Interviewer: The starting design is an antibody Fv against a DUF4265 domain-containing protein.

Target: MSSPDTGPPRPARDDPPPPGVGRRIKVWFRFVPREDWLPYDTEGLWATRLSADTARVDNVPFLQDGVAEGETVRFTTDADGVHWATGRVADSGNCTVRVLPVPDGPLGRDARAVHERFSPFGLGGEVFSADFPLVALTVPVGADFRAIKELLVRGRDEGWWHFEVSCATEAWREA

Starting design: VH: QVQLVQSGAEVKKPGASVKVSCKAFGYTSTLYIIHWVRQAPGQGLEWVGWIHILFYITNYAQKFQGRVTMTRDTSISTAYMELSRLRSDDTAVYYCARPQRRLGGLSIWGQGTMVTVSS VL: DIQMTQSPSSVSASVGDRVTIACRASESFSSYLNWYQQRPGKAPQLLIYAISKLASGVPSRFSGSGSGTDFTLTINSLQPEDFATYYCQQFRNGTYTFGGGTKLEIK

In silico complex, binder last:
């Protein structure tokens, strides 16, 4: 039963965790929802346990702000055995960008087409679900932030997608 | 100026269905969610569910599963809530509402539609 | 799912008074809570979102606070237009839950 996760079909979070160093756990995050997109207030991410109360995030976040793939978070475990993030303890240096195609726009509901527009930058990404084809992209340190920003804005202005930068570094803001 | 305008009052017999409409004005995008909330006479607010207008995703309160259907017609900016197998305790004002921004709260409300279920 | 308990169910107060309304959630799963004001015969209006943030046009005499399972709405120096019913609302997993309401009546 996957009902503890928030909202409609979960991203690959229901799949077996990817192989990794250390034990894989699911860490849950609480946040104020983006109600005009999807009104969910929690998200479970796969992570690699680093200690009794820290883990490194292994998924790109879809729904929350201020967290990127690769970050180390502190967590607590409740009476039911659920791990809840309580704060970030180490930055990854990555940004998170989320892109939602406009269904009757030039790319349709095609999350793959959205991701392919970013192929010149080599960005990793995941898709939330077939019903809500939100593409979440990890933008690493050293990426061409200016070119990525220009593509995002062009796509918005030409009606391909809506987008948000859900986790930004100082280097991203200054570019 | 964004606003929501609902269809008029309905009187129904037990066992019938009712379909309430909610037309959106002043919107520049179809990327939004419409919630339905009801209020029986003299009682509090009760959440019925929501529908995502652009992607046609629905989420219903467990109490209404199997009896409520939410639909929409984006060409006329209208959301609908249909409640079937009506009972007298479904008598209520039915509101549509939506958030206006990325942070929480139902900031825009329709005027309400009174549905009376009586024999 | 989350159940919300408001207290008191009604309160009588005079213009100029300070009133505090409580809302308790059955679980500490979501940290955020909204408040609504409903005047007789009218649709509800958003008053406070995200525990303490005032909605557009809401006077500063309204404030919200709380954490975990316990939340309060405070109205300082009541005005005639504040006599209404107040509802808290929380959400979990895309599901919305309202409190039972607190009716604020003129003394």
């Amino acid at each position: 039963m996957s009902s503890p996760d928030t909202g409609p079909p979960r991203p690959a979070r229901d799949d077996p965790p990817p192989p990794g160093v250390g034990r894989r756990i699911k860490v849950w995050f609480r946040f104020v929802p983006r109600e005009d997109w999807l009104p969910y207030d929690t998200e479970g991410l796969w992570a690699t346990r680093l200690s009794a109360d820290t883990a490194r995030v292994d998924n790109v976040p879809f729904l929350q702000d201020g967290v990127a793939e690769g970050e180390t978070v502190r967590f607590t475990t409740d009476a039911d055995g659920v791990h809840w993030a309580t704060g970030r303890v180490a930055d990854s240096g990555n940004c998170t960008v989320r892109v939602l195609p406009v269904p009757d726009g030039p790319l349709g509901r095609d999350a793959r087409a959205v991701h392919e527009r970013f192929s010149p930058f080599g960005l990793g990404g995941e898709v939330f679900s077939a019903d809500f084809p939100l593409v979440a992209l990890t933008v690493p340190v050293g990426a061409d932030f200016r070119a990525i920003k220009e593509l995002l804005v062009r796509g918005r202005d030409e009606g391909w997608w809506h987008f948000e930068v859900s986790c930004a570094t100082e280097a991203w803001r200054e570019a | 100026q964004v606003q929501l305008v609902q269809s008029g009052a309905e009187v129904k017999k037990p066992g019938a269905s009712v379909k309430v409409s909610c037309k959106a004005f002043g919107y520049t995008s179809t990327l939004y969610i419409i919630h339905w909330v009801r209020q029986a006479p003299g009682q509090g607010l009760e959440w019925v569910g929501w529908i995502h207008i652009l992607f046609y995703i629905t989420n219903y309160a467990q109490k209404f599963q199997g009896r409520v259907t939410m639909t929409r017609d984006t060409s006329i900016s209208t959301a609908y809530m249909e409640l079937s197998r009506l009972r007298s305790d479904d008598t209520a004002v039915y509101y549509c509402a939506r958030p206006q921004r990325r942070l929480g709260g139902l900031s825009i409300w329709g005027q309400g539609t009174m549905v009376t279920v009586s024999s | 799912d989350i159940q919300m308990t408001q207290s008191p169910s009604s309160v009588s107060a005079s213009v100029g008074d300070r009133v505090t309304i409580a809302c308790r959630a059955s679980e500490s799963f979501s940290s955020y809570l909204n408040w609504y004001q409903q005047r007789p015969g009218k649709a509800p209006q958003l008053l406070i979102y995200a525990i303490s943030k005032l909605a557009s046009g809401v006077p500063s005499r309204f404030s919200g606070s709380g954490s975990g399972t316990d939340f309060t709405l405070t109205i300082n120096s009541l005005q005639p237009e504040d006599f209404a019913t107040y509802y808290c609302q929380q959400f979990r997993n895309g599901t919305y839950t309202f409190g039972g309401g607190t009716k604020l009546e003129i003394k």

How does it sit?

Designer: All structures and binding outcomes here are predictions, not measurements. Numbering is sequential along each chain; binder residues carry VH or VL, and the rest are the target's.

The Fv surrounds the target loop from Val32 to Asp41. VH Ile33 and VH Trp50 rest against Pro39, while VL Phe91 meets Pro33 and Asp41. VH Phe55 covers a patch including Leu100, Pro103 and Phe132, and VH Arg102 forms salt bridges with Asp65 and Glu164.

Interviewer: Is VH G105K an upgrade or a downgrade?

Designer: Neither; it is a predicted sideways move, so the parent stays. Lysine keeps glycine's hydrogen bond to Glu35, which comes from the binder's backbone and needs no particular side chain.

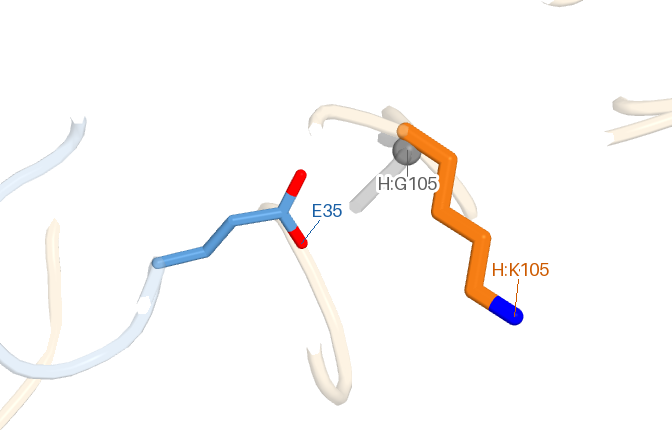
VH G105K beside Glu35, with the old residue gray, the new one orange and the target blue. Here and below, any dashes link polar atoms that lie close in one sampled model; the description keeps to bonds found in a majority of the models.

Interviewer: How would you classify VH L103N?

Designer: Affinity-enhancing in the prediction, and it becomes the parent. Leucine lies against Val32, which the polar asparagine only grazes. However, VH His52 gains a hydrogen bond to the Asp36 backbone, and the VH Arg102 backbone gains one to Glu35, although VL Tyr96 loses its own. The benefit may come from how the surrounding loops settle.

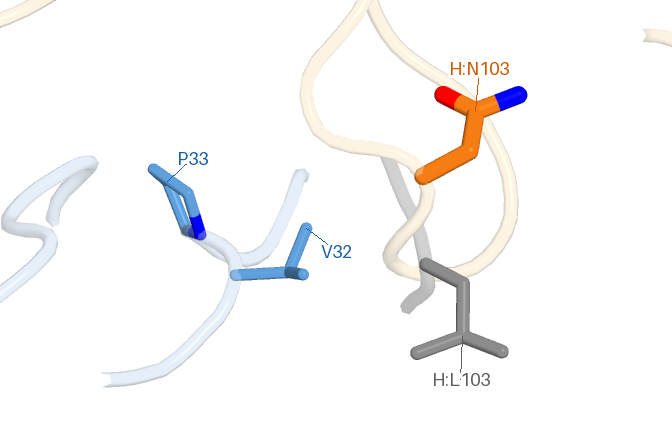
VH L103N near Val32 and Pro33.

Interviewer: Is VH Y56D with VL F91L and N93D likely to strengthen binding?

Designer: Yes, the model favors it, and all three carry forward. VL Leu91 still meets Pro33 and Asp41, VL Asp93 still meets Pro8, and VH position 56 has no lasting contact either way. VH Ile33 gains Leu38, while VH Arg102 loses its Glu164 salt bridge. These contacts neither explain the gain nor single out a substitution.

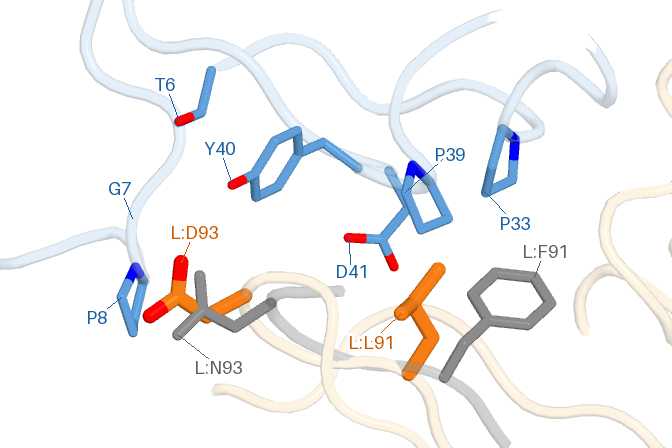
VL F91L and N93D with target residues including Pro8, Pro33 and Asp41.

Interviewer: Is VH G104V a step up or down?

Designer: A predicted step down, so glycine stays. Glycine brushes Val32 and Pro33, whereas valine finds no stable partner, and VH Ile33 and VH Trp50 lose Leu38. A branched side chain may disturb a loop shape that glycine allows.

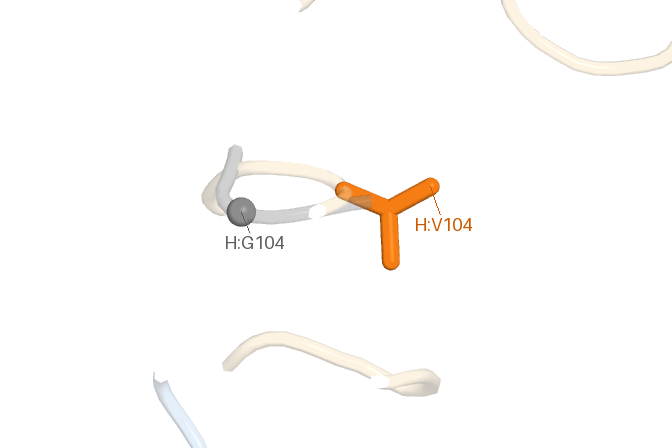
VH G104V, with the parent overlaid on the new pose and no target residue near enough to draw.

Interviewer: Does VL Y49L enhance affinity, reduce it or leave it alone?

Designer: It reduces predicted affinity and is dropped. Neither side chain at this framework position steadily touches the target, yet the same two Leu38 contacts disappear. Tyrosine perhaps supports the binding loops indirectly.

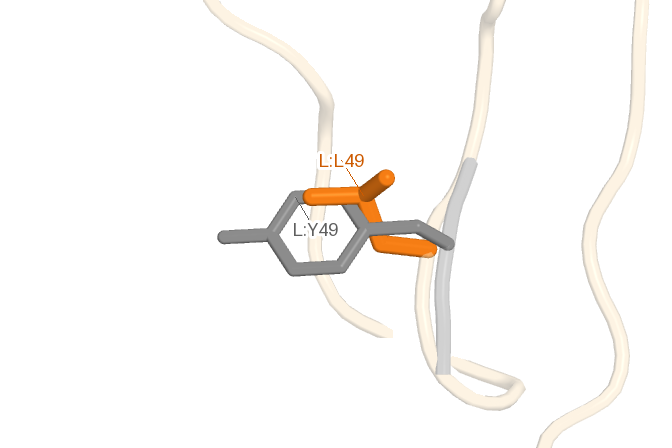
VL Y49L, with the parent overlaid on the new pose and no target residue in range.

Interviewer: Is VH L54E likely to tighten binding?

Designer: Yes, it is predicted to, and this becomes the parent. Glutamate keeps leucine's contact with Pro103 and adds a hydrogen bond to His162. It plausibly suits the spot because its carbon stem can lie against proline while its carboxylate reaches histidine.

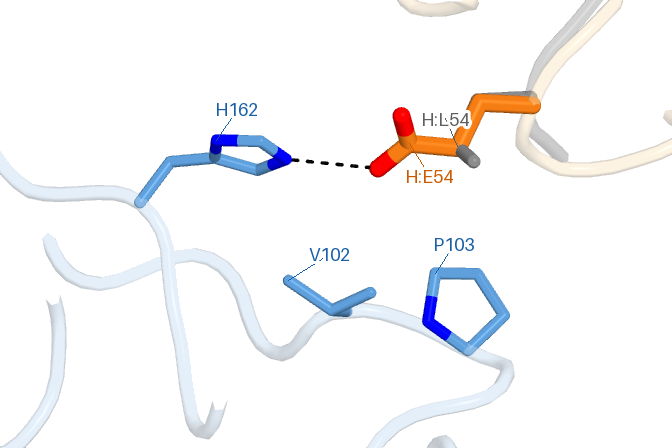
VH L54E with Val102, Pro103 and His162.

Interviewer: Upgrade or downgrade for VL D93T?

Designer: Neither, by prediction, so aspartate stays. Threonine sits against Gly7 and Pro8 just as aspartate does, suggesting that this contact needs no negative charge.

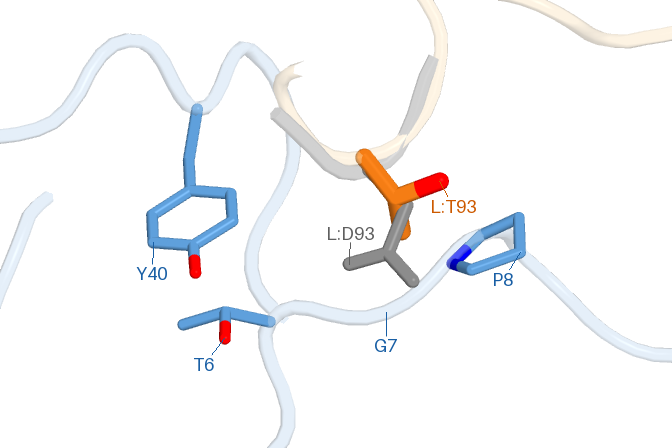
VL D93T near Thr6, Gly7, Pro8 and Tyr40.

Interviewer: How do you classify VH R102W with VL L91D and D93S?

Designer: Strongly affinity-reducing in the model; the parent stands. The pose shifts, and tryptophan spreads over Pro33, Glu35, Leu38 and Pro39 but gives up arginine's Asp65 salt bridge. VL Asp91 loses Pro33 and Asp41, perhaps repelled by the latter's charge. VL Ser93 adds hydrogen bonds to Thr6 and Asp41, apparently without compensating. No single substitution can be blamed.

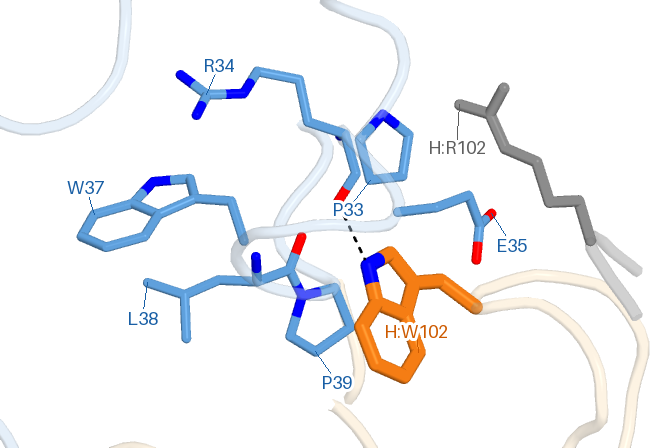
VH R102W with target residues including Pro33, Glu35 and Leu38, with the parent overlaid on the new pose.

Interviewer: Should VH W50Y strengthen binding?

Designer: No, the prediction is neutral, and tryptophan remains. Both rings cover Leu38 and Pro39, so a smaller aromatic seems sufficient.

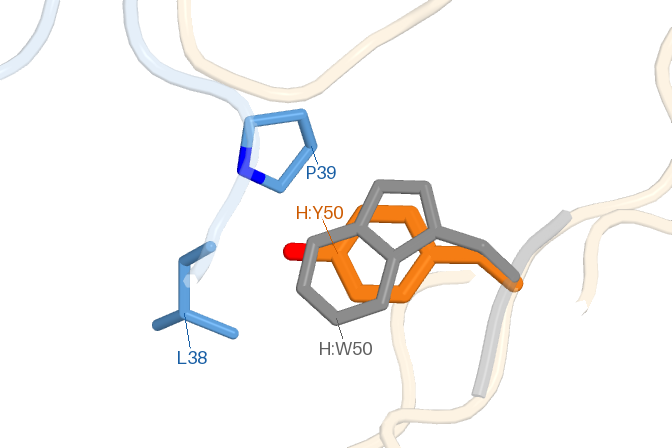
VH W50Y beside Leu38 and Pro39.

Interviewer: Are VH E54H, R101Y and R102W together an upgrade or a downgrade?

Designer: A large predicted downgrade, and none is kept. VH His54 lacks the His162 hydrogen bond, and VH Trp102 trades the Asp65 salt bridge for contact with Val32. The VH Tyr101 backbone gains a bond to Glu35, but the polar losses may outweigh it.

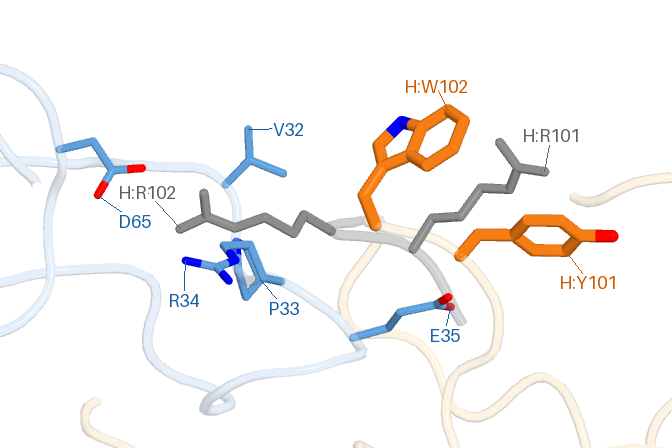
VH R101Y and R102W with target residues including Val32, Glu35 and Asp65.

Interviewer: Where would you place VH W50M and Q100K with VL Y32H?

Designer: Sharply affinity-reducing, as computed, so the parent holds. VH Met50 keeps Pro39 but loses Leu38, and VH Lys100 loses glutamine's faint touch on Glu35. VL His32 bonds to the Phe31 backbone and retains Asp41, but gives up tyrosine's Val32 and Pro33 contacts. Less nonpolar coverage of the loop is one possible cause.

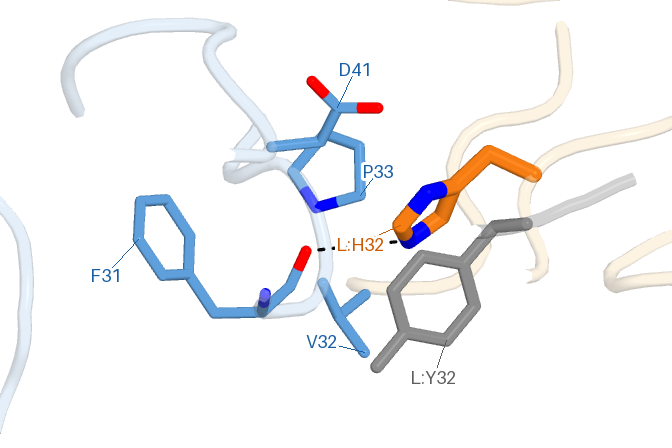
VL Y32H with Phe31, Val32, Pro33 and Asp41.

Interviewer: Are VH E54Y and R101I with VL D93W likely to improve binding?

Designer: No, they are expected to weaken it greatly and are discarded. VL Trp93 extends to Pro9 and VH Ile101 reaches Asp36, but VH Tyr54 loses the His162 bond and most contact with Pro103. That loss may matter, though this design does not isolate it.

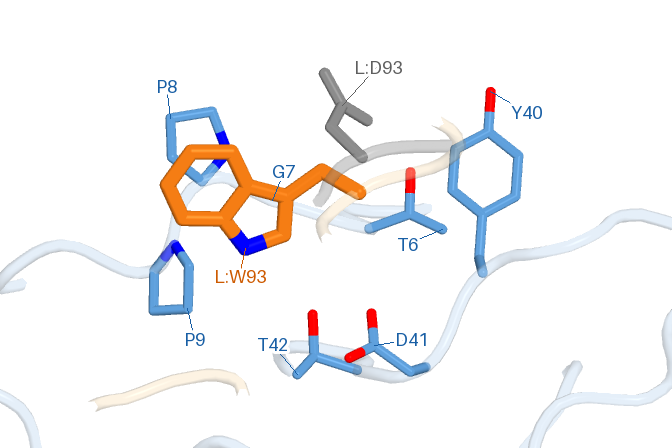
VL D93W with target residues including Gly7, Pro8, Pro9 and Asp41.

Interviewer: Up or down for VH E54D and F55R with VL Y32V?

Designer: Far down in predicted binding, leaving the parent unchanged. The shorter VH Asp54 keeps Pro103 but misses His162. VH Arg55 retains much of phenylalanine's packing, but loses Pro133 and brings positive charge near Arg109. VL Val32 only skims the loop that tyrosine covers. Any of these could contribute.

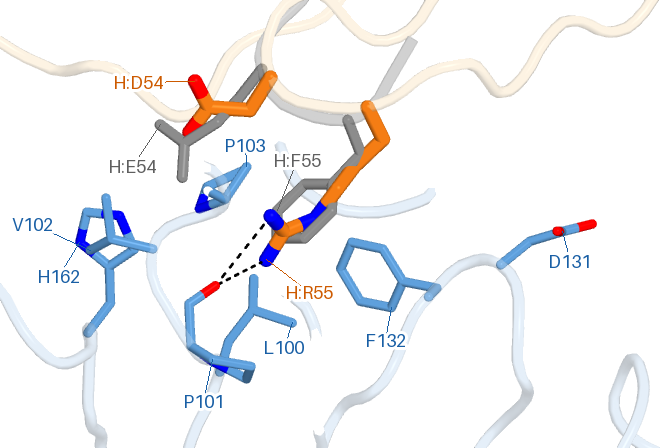
VH E54D and F55R with target residues including Leu100, Pro103, Phe132 and His162.

Interviewer: Classify VH N103F and G104D with VL G94S.

Designer: Markedly affinity-reducing in the prediction, and not adopted. Light touches become firmer: VH Phe103 presses on Val32 and Pro33, and VL Ser94 on Pro39 and Tyr40. But VH Asp104 merely grazes the like-charged Glu35, and VH Ile33 and VH His52 lose Leu38. Replacing VH Gly104 may again be costly.

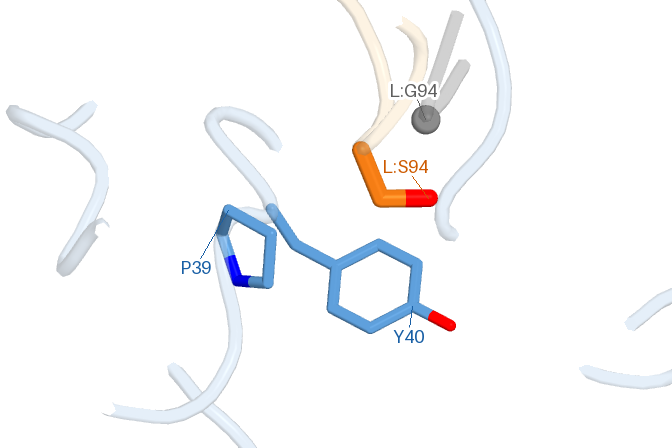
VL G94S beside Pro39 and Tyr40.

Interviewer: Is VL D93G likely to strengthen binding?

Designer: No, it is modelled as neutral, so the parent stays. Glycine gives up Gly7 and Pro8, while VL Tyr32 picks up Arg30. The aspartate side chain appears dispensable.

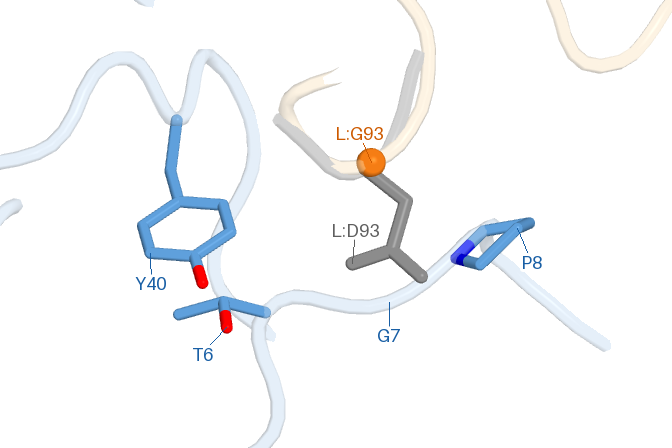
VL D93G near Thr6, Gly7, Pro8 and Tyr40.

Interviewer: Which design is best overall?

Designer: The one carrying VH L54E, Y56D and L103N with VL F91L and N93D. It is predicted to bind far better than the start, with a confidently modelled interface.

Final design: VH: QVQLVQSGAEVKKPGASVKVSCKAFGYTSTLYIIHWVRQAPGQGLEWVGWIHIEFDITNYAQKFQGRVTMTRDTSISTAYMELSRLRSDDTAVYYCARPQRRNGGLSIWGQGTMVTVSS VL: DIQMTQSPSSVSASVGDRVTIACRASESFSSYLNWYQQRPGKAPQLLIYAISKLASGVPSRFSGSGSGTDFTLTINSLQPEDFATYYCQQLRDGTYTFGGGTKLEIK

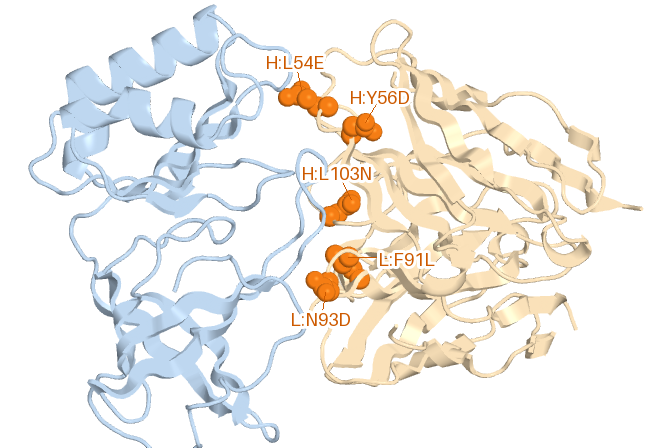
The final complex, with the target pale blue, the binder pale orange and the substituted side chains as orange spheres.

Interviewer: What does this target want from a binder?

Designer: The predictions favor nonpolar coverage of its loop: tryptophan or tyrosine at VH position 50 joins VH Ile33 on Leu38 and Pro39, while VL Tyr32 and VL Leu91 cover Pro33. VH Phe55 suits the patch around Leu100 and Phe132. They also favor well-placed polar groups: VH Glu54 reaching His162, VH His52 bonding to the Asp36 backbone, and VH Arg102 pairing with Asp65. Asparagine is preferred over leucine at VH position 103, while VL position 93 accepts aspartate, threonine or glycine.

They disfavor valine at VH position 104 and leucine at VL position 49. On the less certain evidence of combined substitutions, avoid replacing VH Glu54 or VH Arg102, shrinking VL Tyr32, or putting charge at VH position 55 or VL position 91. Added contacts from bulky side chains do not rescue these designs when existing interactions are lost.